Q: The target is Immunity protein 50 from Gilliamella apicola: MYWNELDGSFLLNKVFSNPVKINEIDIFDIRIDREGATVIITFDLIDELPDNPLPKWIKGYNRCRCGINCGCVSAIKIEGISTNMPAKIKIDKNDHYNEVSINGSTIYLYLKCTHIQFMGPSVYISN

The starting minibinder is: GNFSLEVKEHMKKTDRPVPYRITVRNENGDVVEEIVGKFTSATIARTLDFLEDSLEDAFPDDTLTVEVEEI

Structure prediction before any mutation:
């Protein structure tokens, strides 16, 4: 599955020449919002950078920040929050719900939701 | 830029997920994005906020319209 298959991925399609496979991420933030039962996960793509940057983007970026907006969450489990959370992410869609599974050396996250929206990308420099 | 987004909503306040279609069109009437899923009023609002951010980045000089309808 590719990030480009998620709703809201039109900017991703513009700034990457090739489809971006859903695989490894470095989790930056996990926000649980009671309203709508929303979970927002922001992360950097591991080993993926835009090759068609927007004119306004800073030159020399080495990080690509993305996110997913998970709406109407009915189940969530989180273990292993730490300051470095590299992990493999999997998204399974069916007719009734979506499942998000994140498995890293420290982090485990599982959720069920009714909709997933892709957010971003944006870019920055990390030294 | 000259980005603007007009939102046309035909929805009631809902606290349970019900099926909606969200359609984004440009000035030529072309569909730029279509989202079909189950939403509450709160998750529609959140989805529109993030759509606006990404649409402004992707189409910085466009006037776009968003239509939200229950299906």
């Amino acid at each position: 599955m590719y990030w480009n298959e998620l709703d809201g991925s039109f900017l991703l399609n513009k700034v990457f020449s090739n489809p971006v496979k859903i695989n490894e991420i470095d989790i930056f933030d996990i926000r649980i919002d009671r309203e709508g039962a929303t979970v927002i996960i922001t992360f950097d793509l591991i080993d993926e950078l835009p090759d068609n940057p927007l004119p306004k983007w800073i030159k020399g970026y080495n990080r690509c920040r993305c996110g997913i907006n998970c709406g109407c969450v009915s189940a969530i489990k989180i273990e292993g929050i730490s300051t470095n959370m590299p992990a493999k992410i999997k998204i399974d869609k069916n007719d009734h719900y979506n499942e998000v599974s994140i498995n890293g050396s420290t982090i485990y996250l599982y959720l069920k939701c009714t909709h997933i929206q892709f957010m971003g990308p944006s870019v920055y420099i990390s030294n | 830029g000259n980005f603007s987004l007009e939102v046309k909503e035909h929805m009631k306040k809902t606290d349970r997920p019900v099926p909606y279609r969200i359609t984004v069109r440009n000035e030529n009437g072309d569909v730029v994005e279509e989202i079909v899923g189950k939403f509450t009023s709160a998750t529609i609002a959140r989805t529109l906020d993030f759509l606006e951010d990404s649409l402004e980045d992707a189409f910085p000089d466009d006037t776009l319209t968003v239509e939200v309808e229950e299906i």

A: All structures and binding effects discussed here are computed predictions rather than measurements.

Q: Is a mutant with leucine in place of the binder's Phe39 and glutamine in place of Ser54 predicted to bind worse than the starting design, our parent?

A: Yes, worse, so the parent stays. Leu39, on a strand, still touches target His115. Gln54, on the helix, adds hydrogen bonds to the backbone of target Gly8, Phe118 and Gly120. However, binder Pro17 and Ile35 lose their contacts with target Thr114 and His115, respectively. The pairing leaves open which change is responsible.

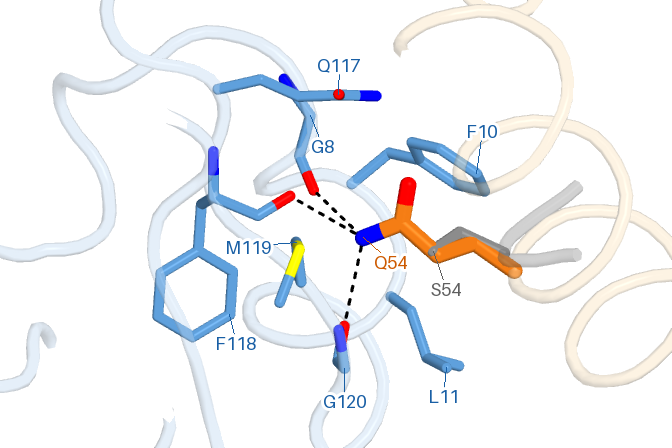
Glutamine in place of Ser54 near target Gly8, Phe118 and Gly120, with the old side chain gray, the new one orange and target residues blue. These views use one predicted model apiece and draw its polar contacts as dashes; only those that persist from model to model count as bonds in the text.

Q: Would isoleucine in place of both Thr47 and Phe50 make a weaker binder?

A: Not weaker; stronger, the prediction says, and this mutant becomes the parent. On the helix, Ile47 keeps the backbone hydrogen bond to target Gln117 and also reaches His115. Ile50 trades target Ile40 for Gln117 while staying against Asn69 and Met119. Compact, branched hydrocarbon may fit this surface well, though neither change can be credited alone.

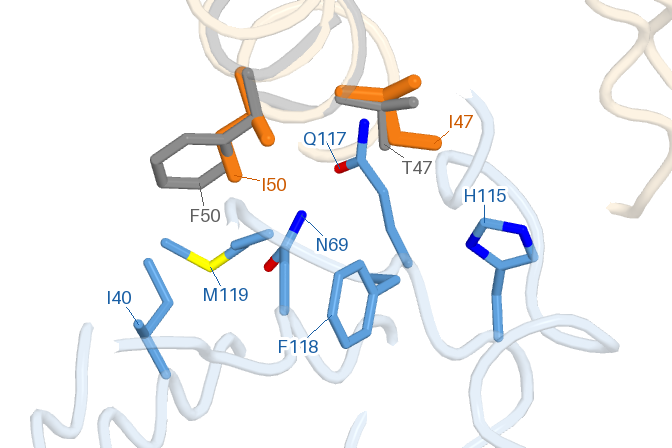
Isoleucine in place of Thr47 and Phe50, with target Asn69, His115, Gln117 and Met119.

Q: Assume histidine in place of Phe39 and leucine in place of Ile47. Is binding predicted to drop?

A: Yes, sharply, and both are discarded. In the parent, Phe39 rests on target His115 and Ile47 on Gln117. The mutant has no reliable modelled arrangement on the target, so its contacts cannot tell us whether the more polar ring or the shifted branch is at fault.

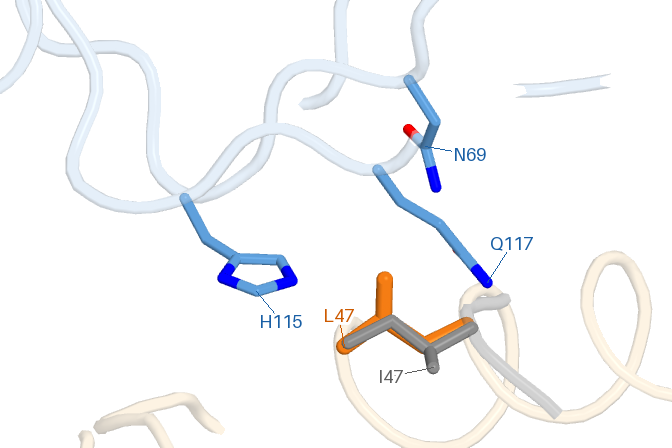
Leucine in place of Ile47, with target Asn69, His115 and Gln117.

Q: With only leucine in place of Phe39, is predicted binding worse than the parent's?

A: Yes, far worse, so Phe39 stays. Leucine still touches target His115, and the small shifts elsewhere, such as binder Ala58 leaving target Leu11, hardly explain so large a loss. A flat aromatic ring may support the histidine better than leucine does in this parent.

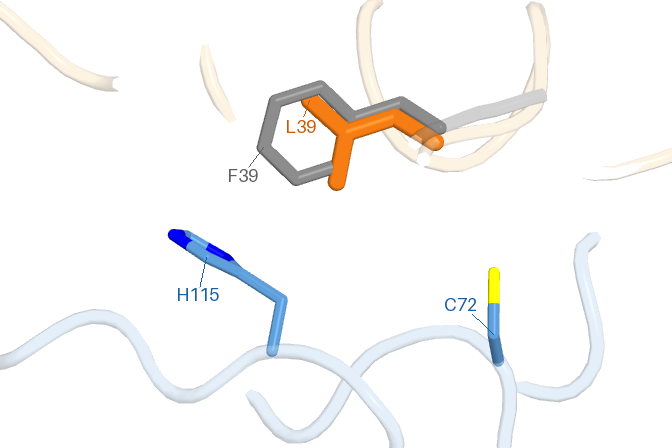
Leucine in place of Phe39, with target Cys72 and His115.

Q: Does glutamine in place of Ser54, by itself, weaken the binder?

A: No, it strengthens predicted binding and is carried forward. Serine simply lies against target Phe10. Glutamine keeps that contact and hydrogen-bonds to the backbone of target Gly8, Phe118 and Gly120. Its longer reach and an amide that both donates and accepts hydrogen bonds probably let it bridge these two stretches of the target. This also points toward Leu39 as the liability in the first mutant.

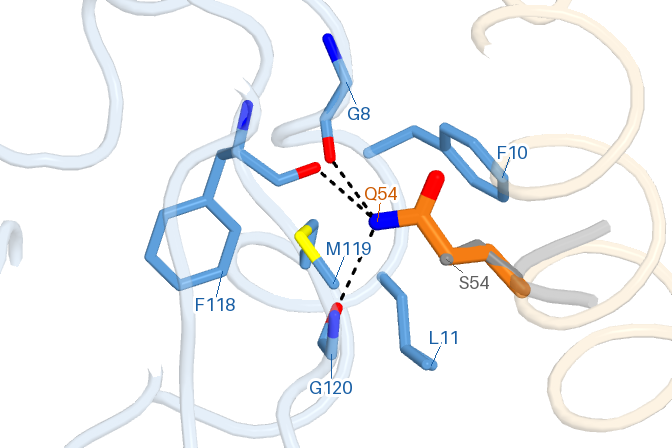
Glutamine in place of Ser54, with target Gly8, Phe10, Phe118 and Gly120.

Q: Suppose we put leucine in place of Val32 and asparagine in place of Ile47. Is binding expected to fall?

A: Yes, steeply, and the parent is retained. Val32, on a strand, touches target Phe10, and Ile47 lies against target Gln117. The mutant yields no trustworthy complex to compare. Losing the nonpolar surface at 47 could be costly, but the two changes are not separated here.

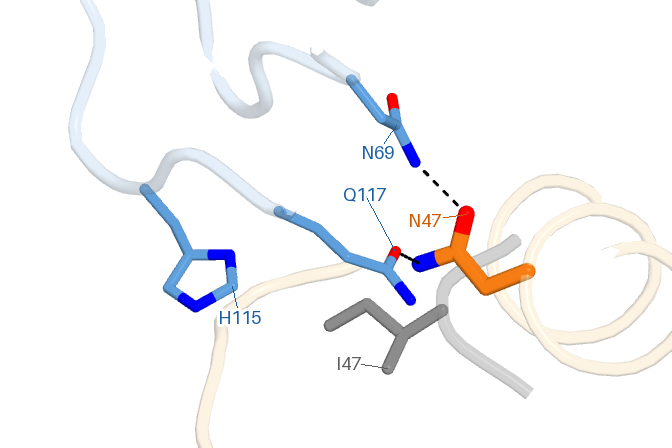
Asparagine in place of Ile47, with target Asn69, His115 and Gln117.

Q: Is a mutant with leucine in place of Val32 and asparagine in place of Thr43 worse than the parent?

A: No, it is predicted to be better, and it becomes the parent. On the helix, Thr43 only grazes target Gly36 and Cys72, whereas Asn43 hydrogen-bonds to the Gly36 backbone. Leu32 has less contact with target Phe10 than valine did, and binder Pro17 settles against Cys72. The new hydrogen bond is a plausible source of the gain, though it is not isolated. Since Leu32 is tolerated here, Asn47 looks the likelier cause of the previous loss.

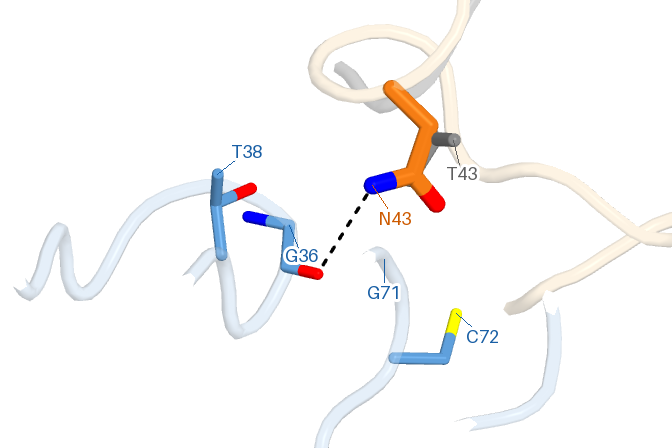
Asparagine in place of Thr43, with target Gly36, Thr38 and Cys72.

Q: Would alanine in place of Pro17 and lysine in place of Ala58 make a weaker binder?

A: Yes, a much weaker one by prediction, so neither is kept. Pro17, in a loop, touches target Cys72. Ala58, on the helix, sits against target Phe10 and makes a backbone hydrogen bond to target Lys14. The mutant's placement is too uncertain to read. A lysine might crowd that spot and repel Lys14, or losing proline might loosen the loop.

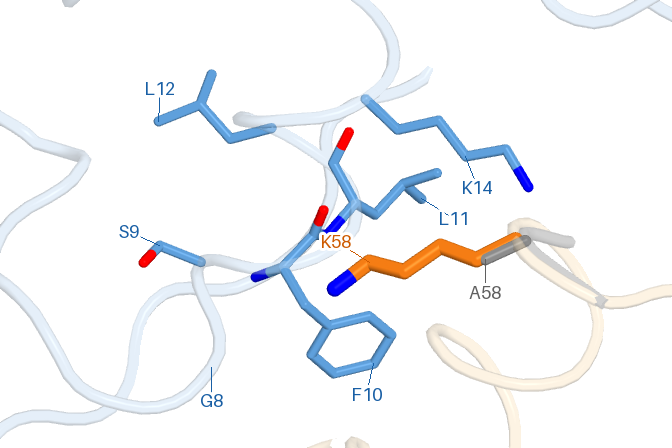
Lysine in place of Ala58, laid onto the parent's pose, with target Phe10, Leu11 and Lys14.

Q: Assume asparagine in place of His10 and glutamate in place of Asp57. Is binding predicted to drop?

A: No, it is predicted to stay about level, and the parent is unchanged. Binder position 10, in a loop, makes no lasting target contact with either residue. On the helix, Glu57 preserves aspartate's salt bridge with target Lys56, and adds contacts with target Leu11 and Leu54 and a hydrogen bond to target Trp57. These additions bring no clear gain, so the shared negative charge may be what counts.

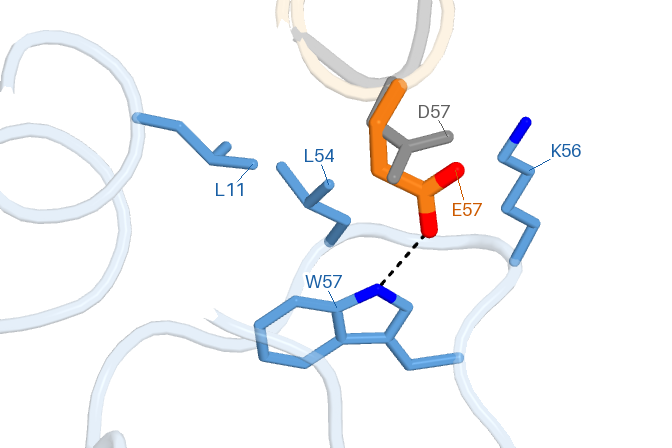
Glutamate in place of Asp57, with target Leu11, Leu54, Lys56 and Trp57.

Q: Is a mutant with serine in place of Gly37 and leucine in place of Phe39 predicted to be worse?

A: No, roughly equivalent, and it is not adopted. Gly37, on the strand, has no persistent target contact, but Ser37 touches target His115, as do Leu39 and now binder Ile47. This extra support may offset the missing ring. The parent has also changed since leucine was tried alone, so serine's role is uncertain.

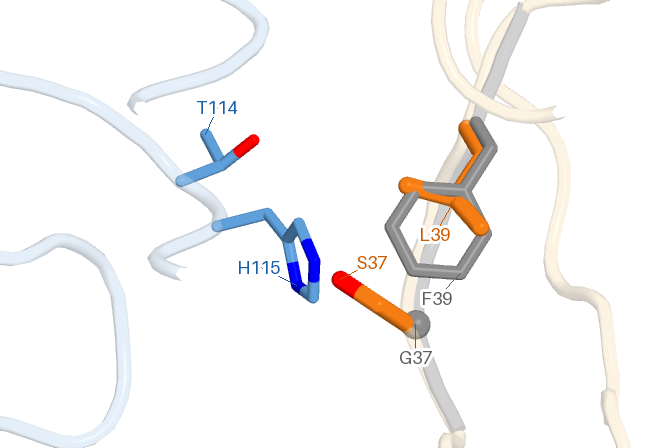
Serine in place of Gly37 and leucine in place of Phe39, with target Thr114 and His115.

Q: Does glutamine in place of Phe39 weaken the binder?

A: Yes, greatly in the prediction, so Phe39 remains. Where the ring rests on target His115, glutamine only brushes that residue and target Gly71, Cys72 and Thr114. Binder Pro17 also loses Cys72. New hydrogen bonds from binder Asn43 and Arg46 to target Thr38 do not make up the loss. A flexible polar side chain seems a poor substitute for broad nonpolar contact here.

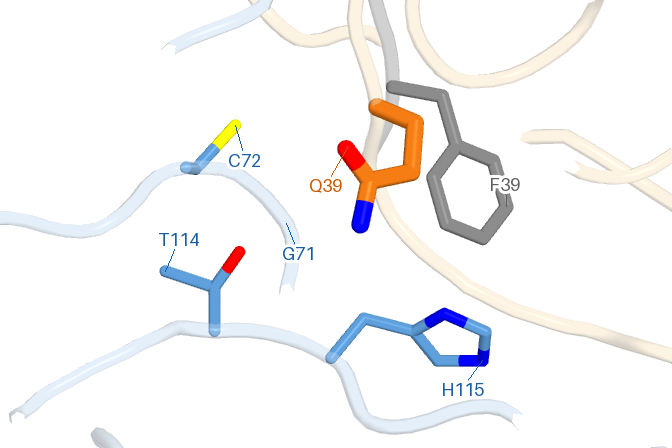
Glutamine in place of Phe39, with target Gly71, Cys72, Thr114 and His115.

Q: Suppose glutamate goes in place of Asn43. Is binding expected to fall?

A: Yes, it is expected to fall, and Asn43 stays. Glutamate touches target Gly36, Gly71 and Cys72, and hydrogen-bonds to the backbone of Cys72 instead of Gly36. It touches more, but puts a charge against the target with no salt bridge to balance it, which may be the cost.

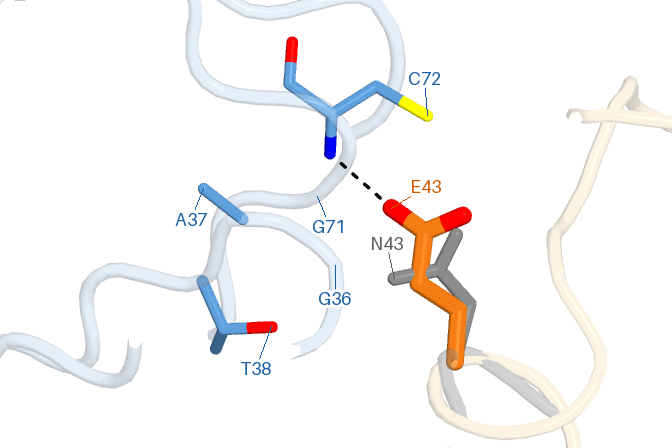
Glutamate in place of Asn43, with target Gly36, Gly71 and Cys72.

Q: With lysine in place of Glu34 and serine in place of Gly37, is the mutant worse than the parent?

A: No, predicted binding is about the same, so the parent stands. Strand position 34 scarcely reaches target Asp7 with either charge, which may be why the reversal shows no benefit. Ser37 again adds a contact with target His115, without an evident gain when Phe39 is present.

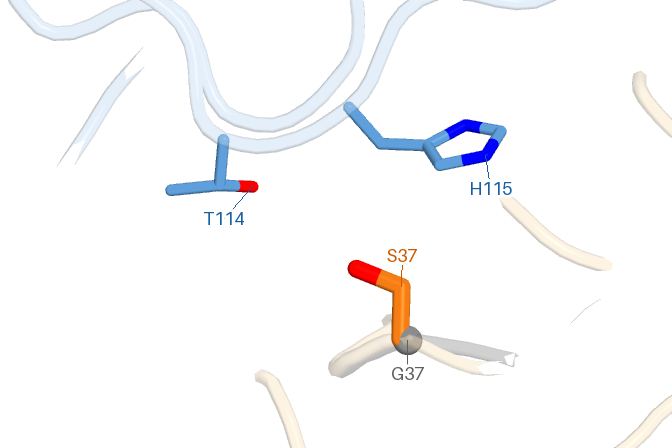
Serine in place of Gly37, with target Thr114 and His115.

Q: Would methionine in place of Arg46 make a weaker binder?

A: Not weaker, just about equivalent in the prediction, and Arg46 is retained. From the helix, arginine forms a salt bridge with target Asp33, but also lies near the positive target Arg31. Methionine gives up both interactions and keeps the contact with target Ile40. The attraction and repulsion may roughly cancel.

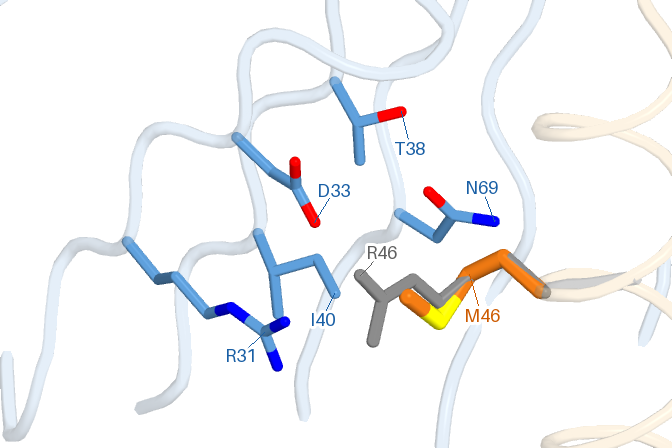
Methionine in place of Arg46, with target Arg31, Asp33 and Ile40.

Q: Assume tyrosine in place of Asn43 and leucine in place of Ala58. Is binding predicted to drop?

A: Yes, it is predicted to drop, and both are set aside. Tyr43 exchanges the bond to target Gly36 for hydrogen bonds to target Asn69 and His115. Leu58 touches target Phe10, Leu11 and Lys14 but loses the backbone bond to Lys14. Binder Ile47 also loses its backbone bond to target Gln117, and binder Phe59 leaves Phe10. Either larger side chain may be pushing the helix out of position.

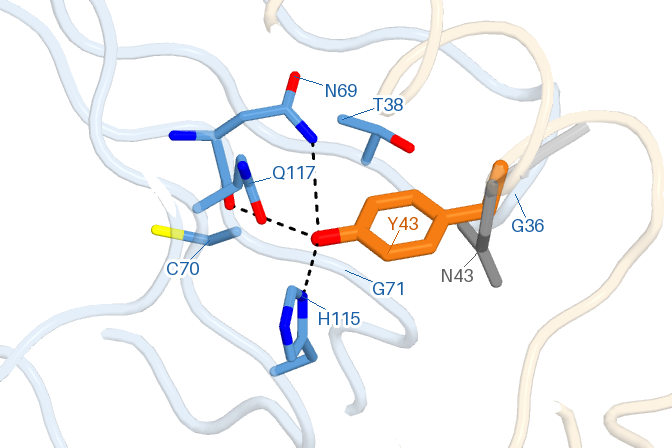
Tyrosine in place of Asn43, with target Gly36, Asn69, Gly71 and His115.

Q: Is a mutant with histidine in place of Ile47 worse than the parent?

A: Yes, it is predicted to be worse, so Ile47 stays. Histidine keeps the contact and backbone hydrogen bond with target Gln117 and even adds another hydrogen bond to it. The contacts alone do not explain the loss. Shape may matter, since isoleucine and the original threonine both branch close to the backbone, unlike histidine, leucine and asparagine.

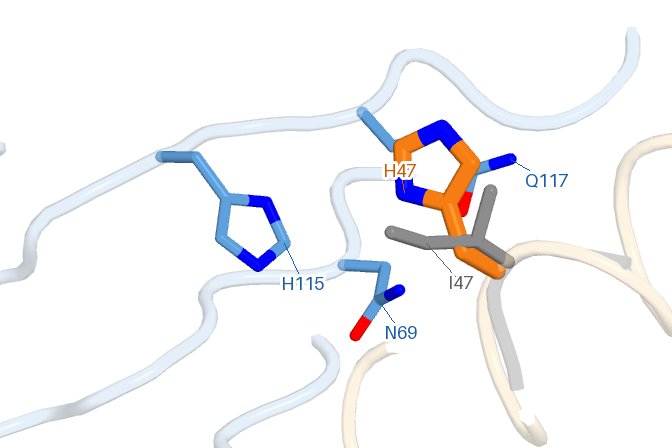
Histidine in place of Ile47, with target Asn69, His115 and Gln117.

Q: Which design is best overall?

A: The current parent, which carries Leu32, Asn43, Ile47, Ile50 and Gln54. It is predicted to bind far better than the starting design, with a confidently modelled interface. Its sequence is: GNFSLEVKEHMKKTDRPVPYRITVRNENGDVLEEIVGKFTSANIARILDILEDQLEDAFPDDTLTVEVEEI

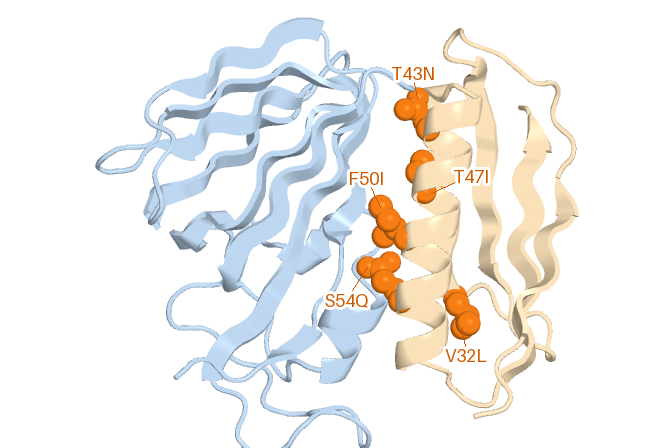
The whole final complex, with the target pale blue, the binder pale orange and side chains that differ from the start as orange spheres.

Q: What does this target want from a binder?

A: The predictions favor a helix and a neighboring strand that combine nonpolar packing with hydrogen bonds to the target's backbone. The clearest single gain is glutamine at binder position 54, reaching target Gly8, Phe118 and Gly120. Phenylalanine is favored at 39, against target His115. So is the isoleucine pair at 47 and 50, covering target Asn69, Gln117 and Met119, along with a short, neutral asparagine at 43 for target Gly36.

Binder Glu33, Leu51, Leu55, Ala58 and Phe59 gather around target Phe10, though their individual contributions are untested. Either acidic residue appears to serve at 57, opposite target Lys56, and position 46 accepts methionine as readily as arginine.

The predictions argue against glutamine at 39, glutamate at 43 and histidine at 47, and leucine at 39 holds level only in a mutant that also has Ser37. Evidence from paired changes advises caution with leucine or asparagine at 47 and with bulk at 43 or 58. Extra contacts alone do not reliably improve predicted binding to this target.